Q: Which two proteins are we working with?

A: The target is a PqqD family protein from Ignavibacteria, possibly just one domain of it. The binder is a nanobody of 113 residues, numbered sequentially along its chain.
Target sequence: MNRLNKLAVNSEGFIFDPTTGDSYTVNPTGLFIINSLREGKEIDQIAEELSKEFEETPEEISSDISDFITHLNTYNIY
Starting nanobody: QVQLVESGGGLVQPGRSLRLSCAASGYISSSSILAWYRQAPGKQRELVASIIHSYLMIYADSVKGRFTISRDNGKNTVYLQMNSLKPEDTAVYYCNVDDSDYWGQGTQVTVSS

A model of the two together, with the target as the first chain:
């Protein structure tokens, strides 16, 4: 259920949804998460990749990504 | 109950800048959704900007490129930097956490020549 493929995303973190006309901005971590999800990566895989750059464990990062996705769904982005 | 105190409003001329602050009295999770709303006389309260989980920012079309929402890392304060202010930005500005029903008194922003 990867609804993020509808979005136009640039390398600066600007995101445009052509179906609603809404736009969003993400920071570099958010951009990585969004692009990884659009590529079909699993949350655990994304968390493992991010754990190489952060002090947090992959399990902590996975939980954070899951919460982020829940919030995106609330705003009809996901 | 989290109480929210907005500050930083004032009377300014068009083209000037203001920075609004919102201090919360209680704990706000890093995963919270923080937002600024505004309400002009005779109008409904509208979303101005939101920051979701510290990764994603949403802005109303009327303020894109002029306003910037931010928060302190792990702290209970959210900010709204308002540049290039226009008379149409005149309103009482409110902050909100997690789309709750709790609203502070707000801070008045008046942009008039």
């Amino acid at each position: 259920m990867n609804r993020l493929n509808k979005l136009a995303v640039n390398s600066e973190g600007f995101i445009f949804d052509p179906t609603t006309g809404d736009s969003y901005t993400v920071n570099p971590t958010g951009l990585f998460i969004i692009n990884s999800l659009r590529e079909g990566k699993e949350i655990d895989q994304i968390a493992e990749e991010l754990s190489k750059e952060f002090e947090e464990t992959p399990e902590e990062i996975s939980s954070d990504i899951s919460d982020f996705i829940t919030h995106l769904n609330t705003y009809n982005i996901y | 109950q989290v109480q929210l105190v907005e500050s930083g409003g004032g009377l300014v001329q068009p083209g000037r800048s203001l920075r609004l602050s919102c201090a919360a009295s209680g704990y706000i999770s890093s995963s919270s959704i923080l937002a600024w709303y505004r309400q002009a006389p005779g109008k409904q309260r509208e979303l101005v900007a939101s920051i979701i989980h510290s990764y994603l920012m949403i802005y109303a079309d009327s303020v894109k490129g002029r306003f910037t929402i931010s928060r302190d890392n792990g702290k209970n304060t959210v900010y709204l930097q308002m540049n290039s202010l226009k008379p149409e930005d005149t309103a009482v500005y409110y902050c909100n956490v997690d789309d709750s029903d709790y609203w502070g008194q707000g801070t008045q922003v008046t942009v008039s020549s």

Q: Which part of the target matters here?

A: A patch built from a short strand stretch, S23 to V26, the loop residue N27, and helical residues T29, G30, I33, E60, D64, D67, F68, H71, L72 and Y75. It mixes greasy and aromatic surface with acidic side chains. The poses and outcomes we discuss are all computed, so experiments could show something different.

Q: And how does the starting nanobody sit on it?

A: The model can't place it with confidence, so we can't say what its residues touch. It is the first working design, and each mutant is compared with the working design of the moment.

Q: Take S31T+L56W. S31 is in CDR1 and L56 in CDR2, both with unknown contacts. What is the expected binding outcome?

A: Probably unchanged binding, so the working design stays. T31 and W56 have no reliable placement either. Threonine is a small change, while tryptophan adds a large aromatic ring; with no trustworthy contacts, the result can't be traced to either.

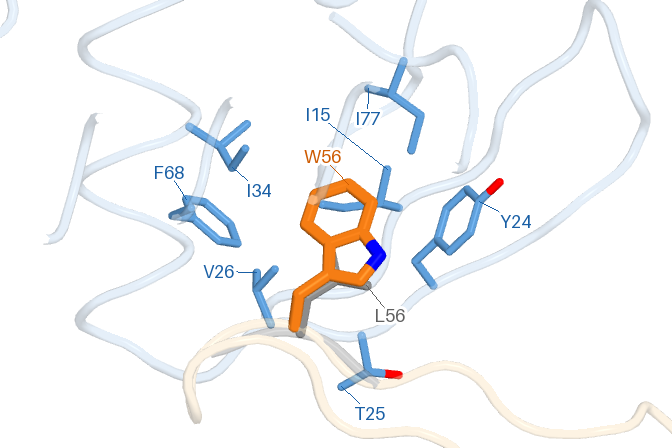
Close-up of L56W, with the old side chain in gray, the new one in orange and target residues, including Y24, V26 and F68, in blue. Dashes in these pictures mark polar contacts in a single prediction; the discussion ignores those that don't recur across predictions.

Q: Next is I33V, in CDR1, where the old isoleucine's contacts are also unknown. Assuming this mutant were built, would it beat the working design at binding the target?

A: Probably not; the model has them about even, and I33 stays. V33 can't be placed confidently. Valine is only slightly smaller and just as greasy, which may be why so little changes.

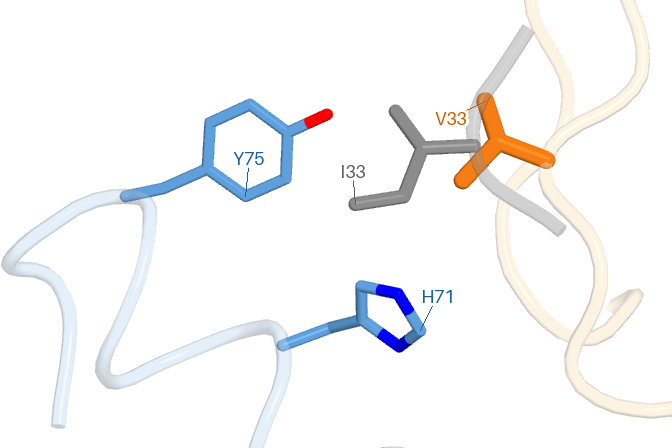
Close-up of I33V beside target residues H71 and Y75.

Q: L56Q+D99Y changes CDR2 and CDR3 together. Neither old residue has a known contact. What's the predicted binding outcome?

A: A reduction, so neither mutation is kept. The new pose is uncertain too. One swap puts a polar side chain in place of a greasy one, and the other removes a negative charge. This mutant alone can't say which does the harm.

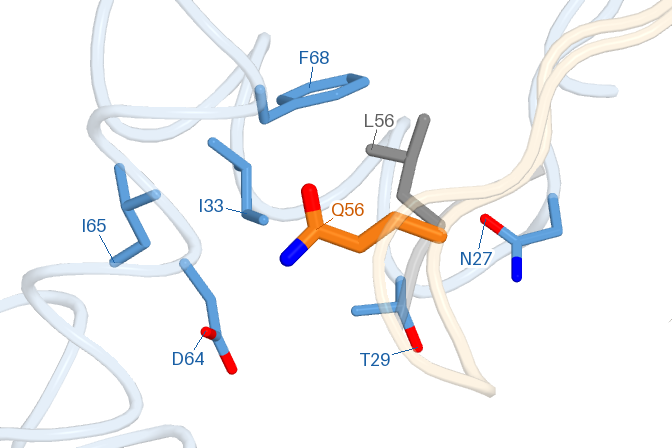
Close-up of L56Q, the old binder laid onto the new pose, with target residues I33, D64 and F68 among those drawn.

Q: Suppose L56Q comes with M57L instead, two neighbours in CDR2 whose old contacts are unknown. If that were made, would you call the result a stronger or weaker binder?

A: Neither; it is predicted to be comparable to before, and the working design is unchanged. Contacts do appear, though: Q56 rests against the target's I33 and F68, while L57 lies against N27 and hydrogen-bonds with it backbone to backbone. Glutamine is a lukewarm partner for greasy I33 and F68, which may limit the benefit.

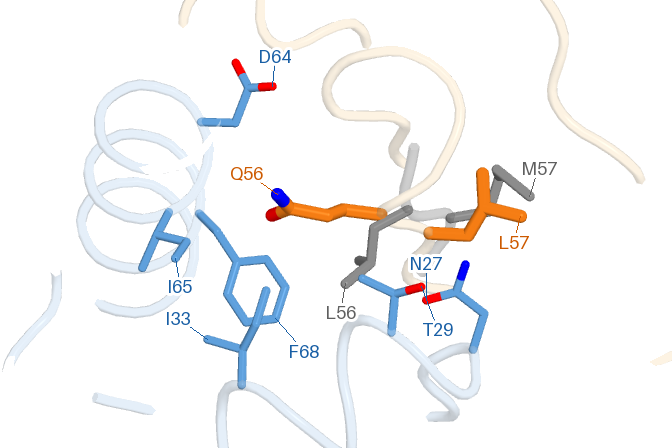
Close-up of L56Q+M57L, the old binder laid onto the new pose, near target residues N27, I33 and F68.

Q: What about L56F, an aromatic ring in place of the leucine, whose contacts we still can't see? Is it predicted to favour binding or disfavour it?

A: Neither, it seems, so L56 remains. F56 has no dependable placement. Phenylalanine keeps the position greasy, which fits a neutral result, but the model shows no contact to confirm that.

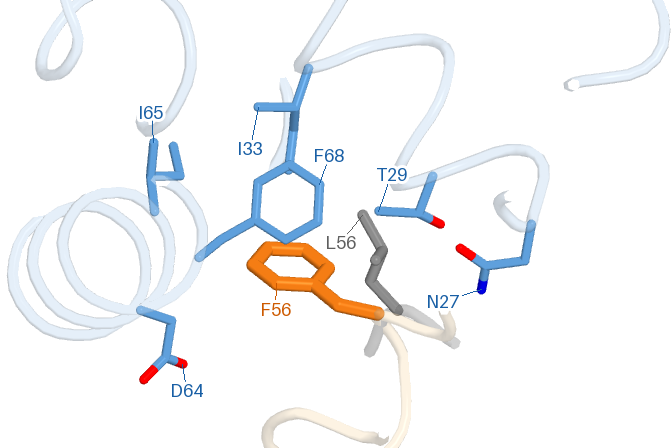
Close-up of L56F, the old binder laid onto the new pose, with target residues I33 and F68 among those drawn.

Q: I58P is at the far end of CDR2, and I58's contacts are unknown as well. What is the expected binding outcome?

A: Probably diminished binding, so I58 is kept. P58 isn't confidently placed. Proline is rigid and has no backbone N-H to offer, so it may disturb the local chain as well as remove isoleucine's greasy bulk.

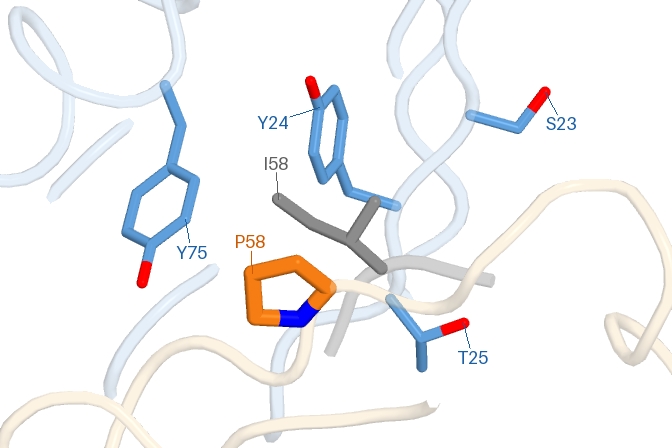
Close-up of I58P beside target residues S23, Y24, T25 and Y75.

Q: H53Y+S54T changes two more CDR2 residues without known contacts. Assuming the mutant were built, would it beat the working design at binding the target?

A: Probably not; it is predicted to fall short, and both mutations are dropped. No contacts can be trusted for Y53 or T54. Tyrosine is bulkier than histidine and threonine bulkier than serine, so crowding is possible, but the two effects aren't separated.

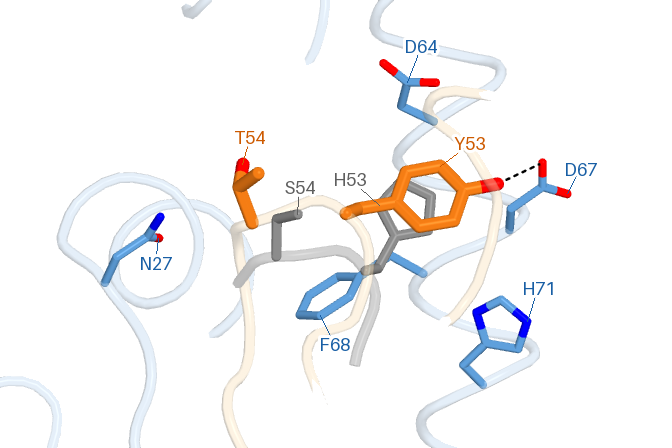
Close-up of H53Y+S54T near target residues N27, D64, D67, F68 and H71.

Q: Back in CDR1, S31N replaces a small hydroxyl side chain with an amide. S31's contacts are unknown. What's the predicted binding outcome?

A: No meaningful shift, and S31 stays. N31 has no settled position on the target. Both side chains are small, polar and uncharged, which may explain the tie.

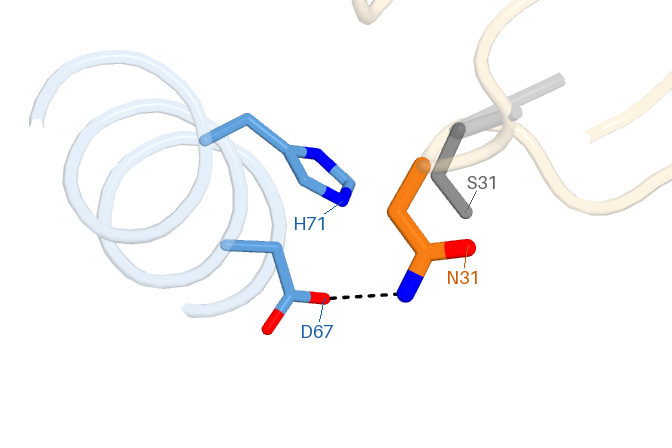
Close-up of S31N beside target residues D67 and H71.

Q: D99M tests CDR3 on its own, exchanging an acidic side chain for a greasy one. The contacts of D99 are unknown. If it were made, would you call the result a stronger or weaker binder?

A: Weaker, by the model's estimate, so D99 is retained. M99 can't be placed reliably. Losing the negative charge is a plausible cause, though no contact shows what that charge does.

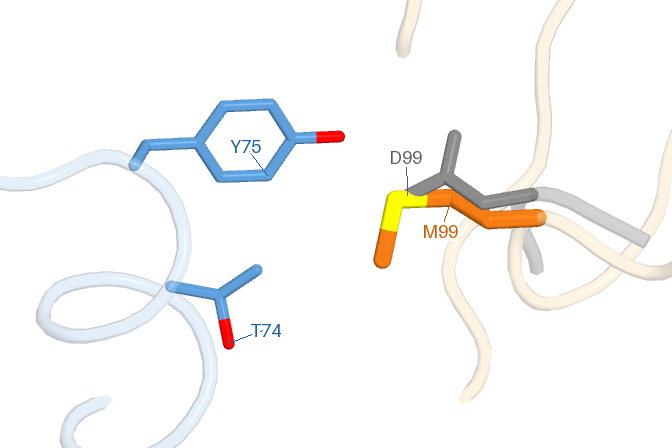
Close-up of D99M beside target residues T74 and Y75.

Q: Does S54G, which strips a CDR2 serine down to glycine, favour binding or disfavour it in the predictions? S54 has no known contacts.

A: Neither, it seems. The working design keeps S54. G54 isn't placed with confidence, and the small hydroxyl group may simply contribute little here.

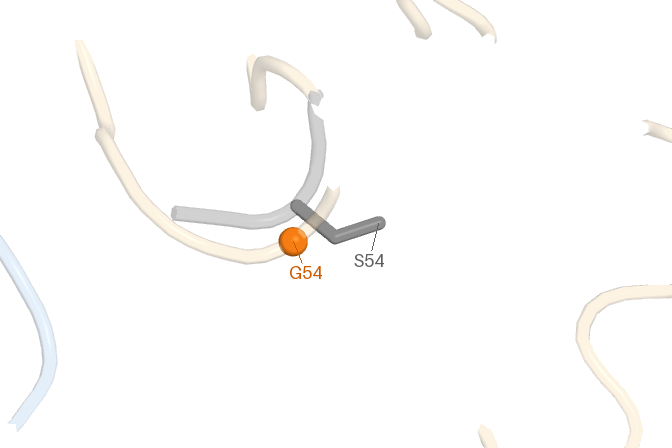
Close-up of S54G, with no target residue close enough to be drawn.

Q: D99E keeps the acid but lengthens the side chain. D99's own contacts remain unknown. What is the expected binding outcome?

A: Probably unchanged binding, so D99 is still in place. E99 makes only slight contact with the target's Y75. Since glutamate preserves the negative charge that methionine removes, charge may be what this position needs.

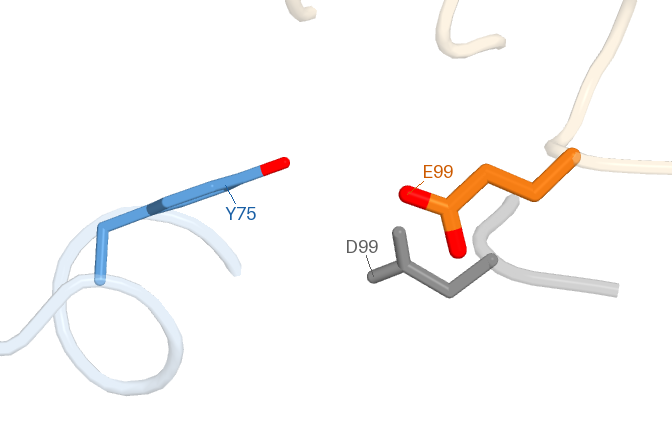
Close-up of D99E beside target residue Y75.

Q: Now S31T by itself, without the tryptophan at 56. S31 still has no visible contacts. Assuming the mutant were built, would it beat the working design at binding the target?

A: Probably not; they're predicted to be even, and S31 stays. T31 has no clear placement. Threonine keeps the hydroxyl and adds one methyl group, a change that seems small enough to tolerate.

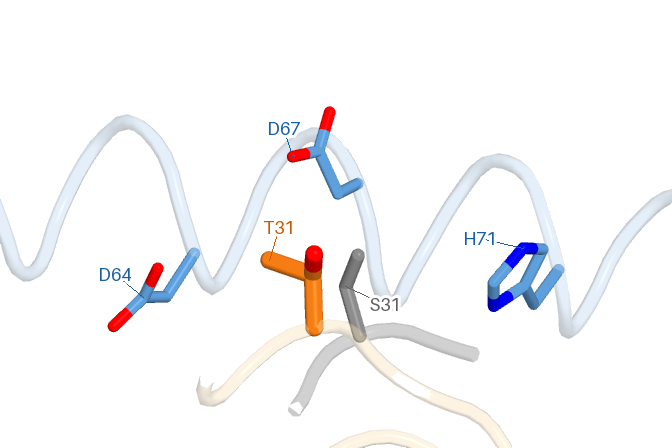
Close-up of S31T near target residues D64, D67 and H71.

Q: S54D+Y55Q puts an acid and an amide side by side in CDR2, replacing two residues with unknown contacts. What's the predicted binding outcome?

A: No meaningful shift, and neither mutation is carried forward. D54 and Q55 both lack a reliable placement. The contacts don't explain the tie, and one mutation could be masking the other.

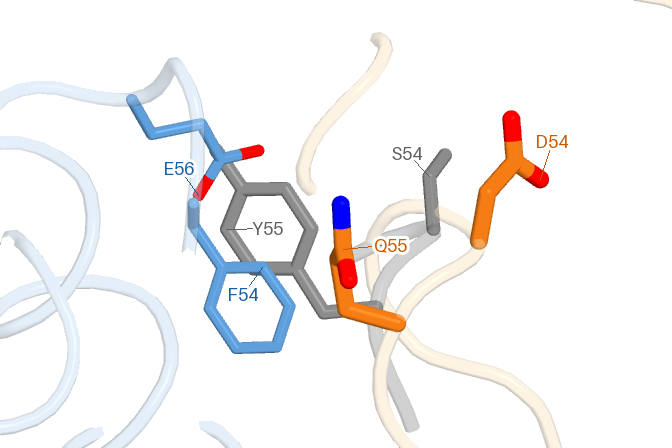
Close-up of S54D+Y55Q, the old binder laid onto the new pose, near target residues F54 and E56.

Q: S30R places a long, positively charged side chain in CDR1, where the small serine has no known contacts. If it were made, would you call the result a stronger or weaker binder?

A: Stronger, according to the prediction. R30 forms salt bridges with the target's E56 and D64 and also lies against E56. Arginine's positive charge suits these acidic residues, which likely helps. S30R is carried forward into a new working design.

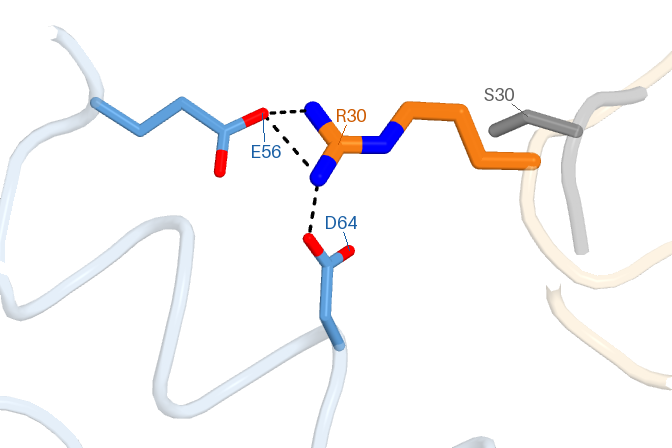
Close-up of S30R beside target residues E56 and D64.

Q: In this working design, Y55 in CDR2 hydrogen-bonds backbone to backbone with N27, and its side chain rests on T29, G30, I33 and F68. Is Y55G predicted to favour binding or disfavour it?

A: It disfavours it, so Y55 stays. With G55 the model no longer gives a confident placement. Glycine has no side chain to cover that mostly greasy surface, and its extra flexibility may also hurt.

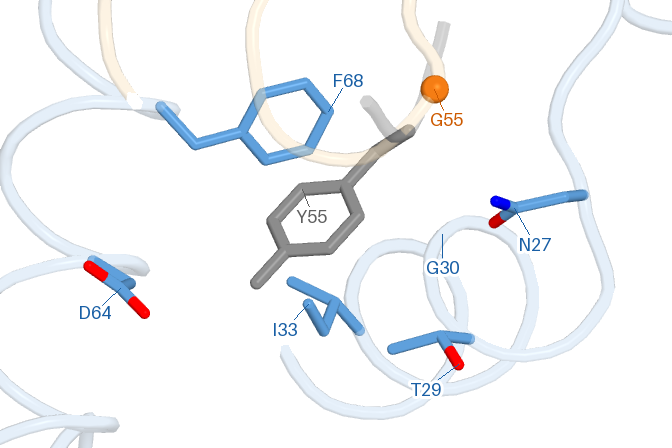
Close-up of Y55G, the mutant laid onto the earlier design's pose, near target residues N27, T29, G30, I33, D64 and F68.

Q: I33V+L56M pairs CDR1 with CDR2. I33 currently touches H71 and Y75, while L56 touches Y24, V26 and F68. What is the expected binding outcome?

A: Probably improved binding, so both mutations are carried forward. V33 keeps only H71, but M56 holds all three of leucine's contacts and adds L72 and Y75. H53 gains a hydrogen bond to D64's side chain, giving up one to its backbone and its contact with D67. R30 loses its salt bridge with E56. Methionine's long, flexible, greasy side chain may suit this surface, but the gain belongs to the pair.

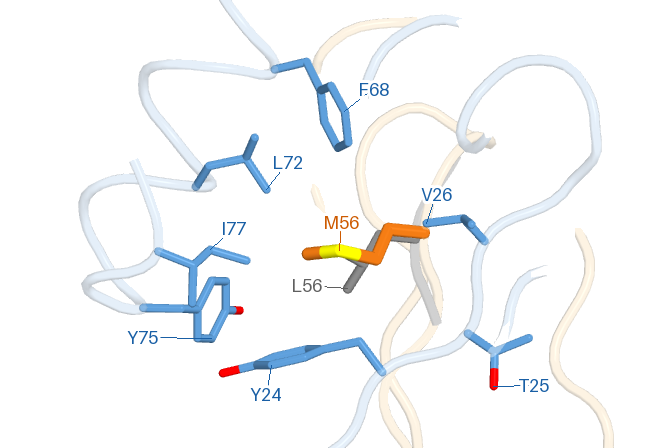
Close-up of L56M near target residues Y24, V26, F68, L72 and Y75.

Q: S31 can now be seen hydrogen-bonding to D67 and resting on it, while its backbone hydrogen-bonds to H71. Assuming S31Y were built, would it beat the working design at binding the target?

A: Probably not; the model calls them even, and S31 remains. Y31 finds no lasting contact with the target. S32 picks up a hydrogen bond to D67 and H53 leans on D67, but R30 loses its salt bridge with D64 and H53 its hydrogen bond there. These gains and losses may roughly cancel.

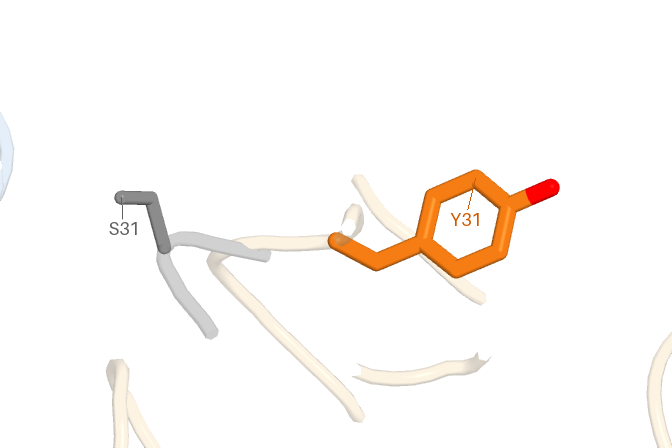
Close-up of S31Y, the old binder laid onto the new pose, with no target residue close enough to be drawn.

Q: Then S31R, a positive charge at the same spot, replacing a serine with those same D67 and H71 contacts. What's the predicted binding outcome?

A: No meaningful shift, so S31 is kept again. R31 makes a salt bridge with D64 and contacts S63, including a hydrogen bond, but serine's contacts with D67 and H71 go. H53 shifts from D64's side chain to its backbone and to D67. The new charge pairing may only offset what is lost, especially as R30 already serves D64.

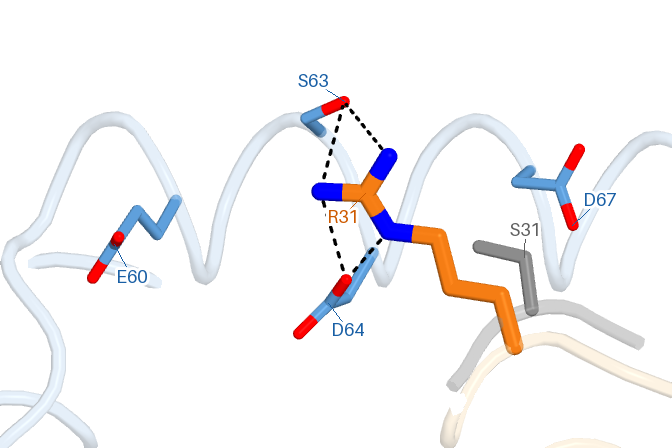
Close-up of S31R near target residues E60, S63, D64 and D67.

Q: H53 in CDR2 currently hydrogen-bonds to D64 and rests against it. If H53Q were made, would you call the result a stronger or weaker binder?

A: Stronger, and by a large predicted margin. Q53's side chain hydrogen-bonds to the backbone of D64 and F68, and it rests on D67, F68 and H71. K64 of the nanobody loses a hydrogen bond to the target's S23. Glutamine's neutral amide can pair with backbone polar groups, and this wider set of contacts probably outweighs the loss. H53Q is carried forward.

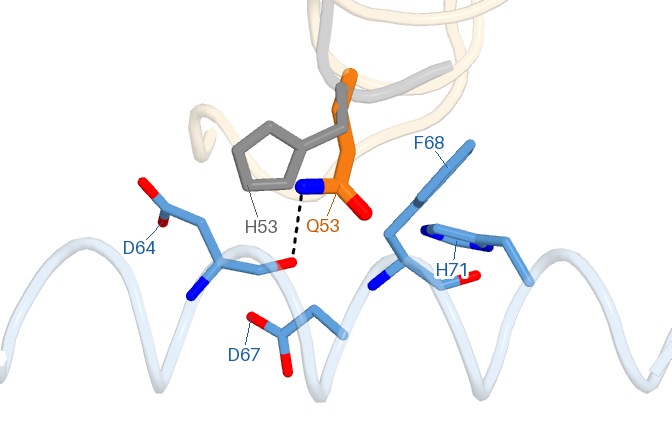
Close-up of H53Q near target residues D64, D67, F68 and H71.

Q: So which design comes out best overall?

A: The one carrying S30R, I33V, L56M and H53Q. It is predicted to be far better than the starting nanobody, and the model now places it with confidence.
Best design: QVQLVESGGGLVQPGRSLRLSCAASGYISRSSVLAWYRQAPGKQRELVASIIQSYMMIYADSVKGRFTISRDNGKNTVYLQMNSLKPEDTAVYYCNVDDSDYWGQGTQVTVSS

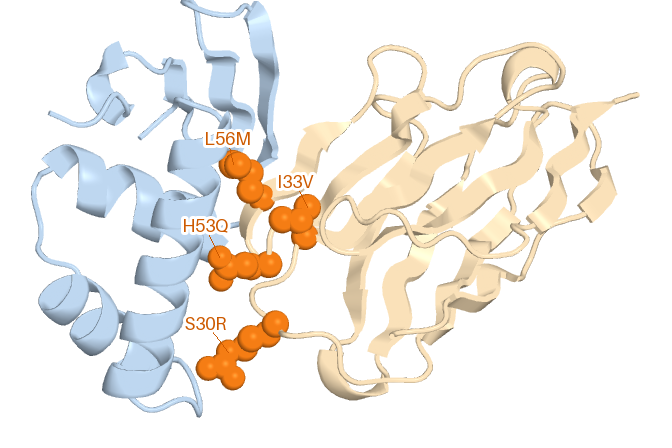
The whole final complex, with the target in pale blue, the binder in pale orange and the side chains that differ from the start as orange spheres.

Q: What does this target want from a binder?

A: The predictions favour a CDR2 that covers the greasy surface and a CDR1 that answers the acids beside it. At 30, a long positive side chain suits D64. At 31, a small polar residue is enough: S31 meets D67 and H71, and threonine, asparagine, tyrosine and arginine bring no predicted gain. At 33, a modest greasy residue sits against H71, with valine and isoleucine level when compared alone.

In CDR2, position 53 favours glutamine, which reaches the backbone of D64 and F68. At 55, tyrosine covers T29, G30, I33 and F68. Position 56 favours a flexible greasy side chain against Y24, V26, F68, L72 and Y75; methionine is the best seen, though only tested alongside I33V. I52 supports this surface through F68, H71 and Y75, I58 lies against Y24 and Y75, and the backbones of Y55 and M57 pair with N27 and T25.

Q: And what should a designer avoid?

A: Glycine at 55 and proline at 58 are both predicted to weaken binding. So is methionine in place of the acid at 99, where glutamate holds level, although the acid's role remains unexplained. Tyrosine at 53 is doubtful, having been tried only with S54T. Glutamine at 56 shows no benefit in either pairing, and larger aromatics there bring no gain. Extra charge at 31 doesn't help either, even with acids nearby.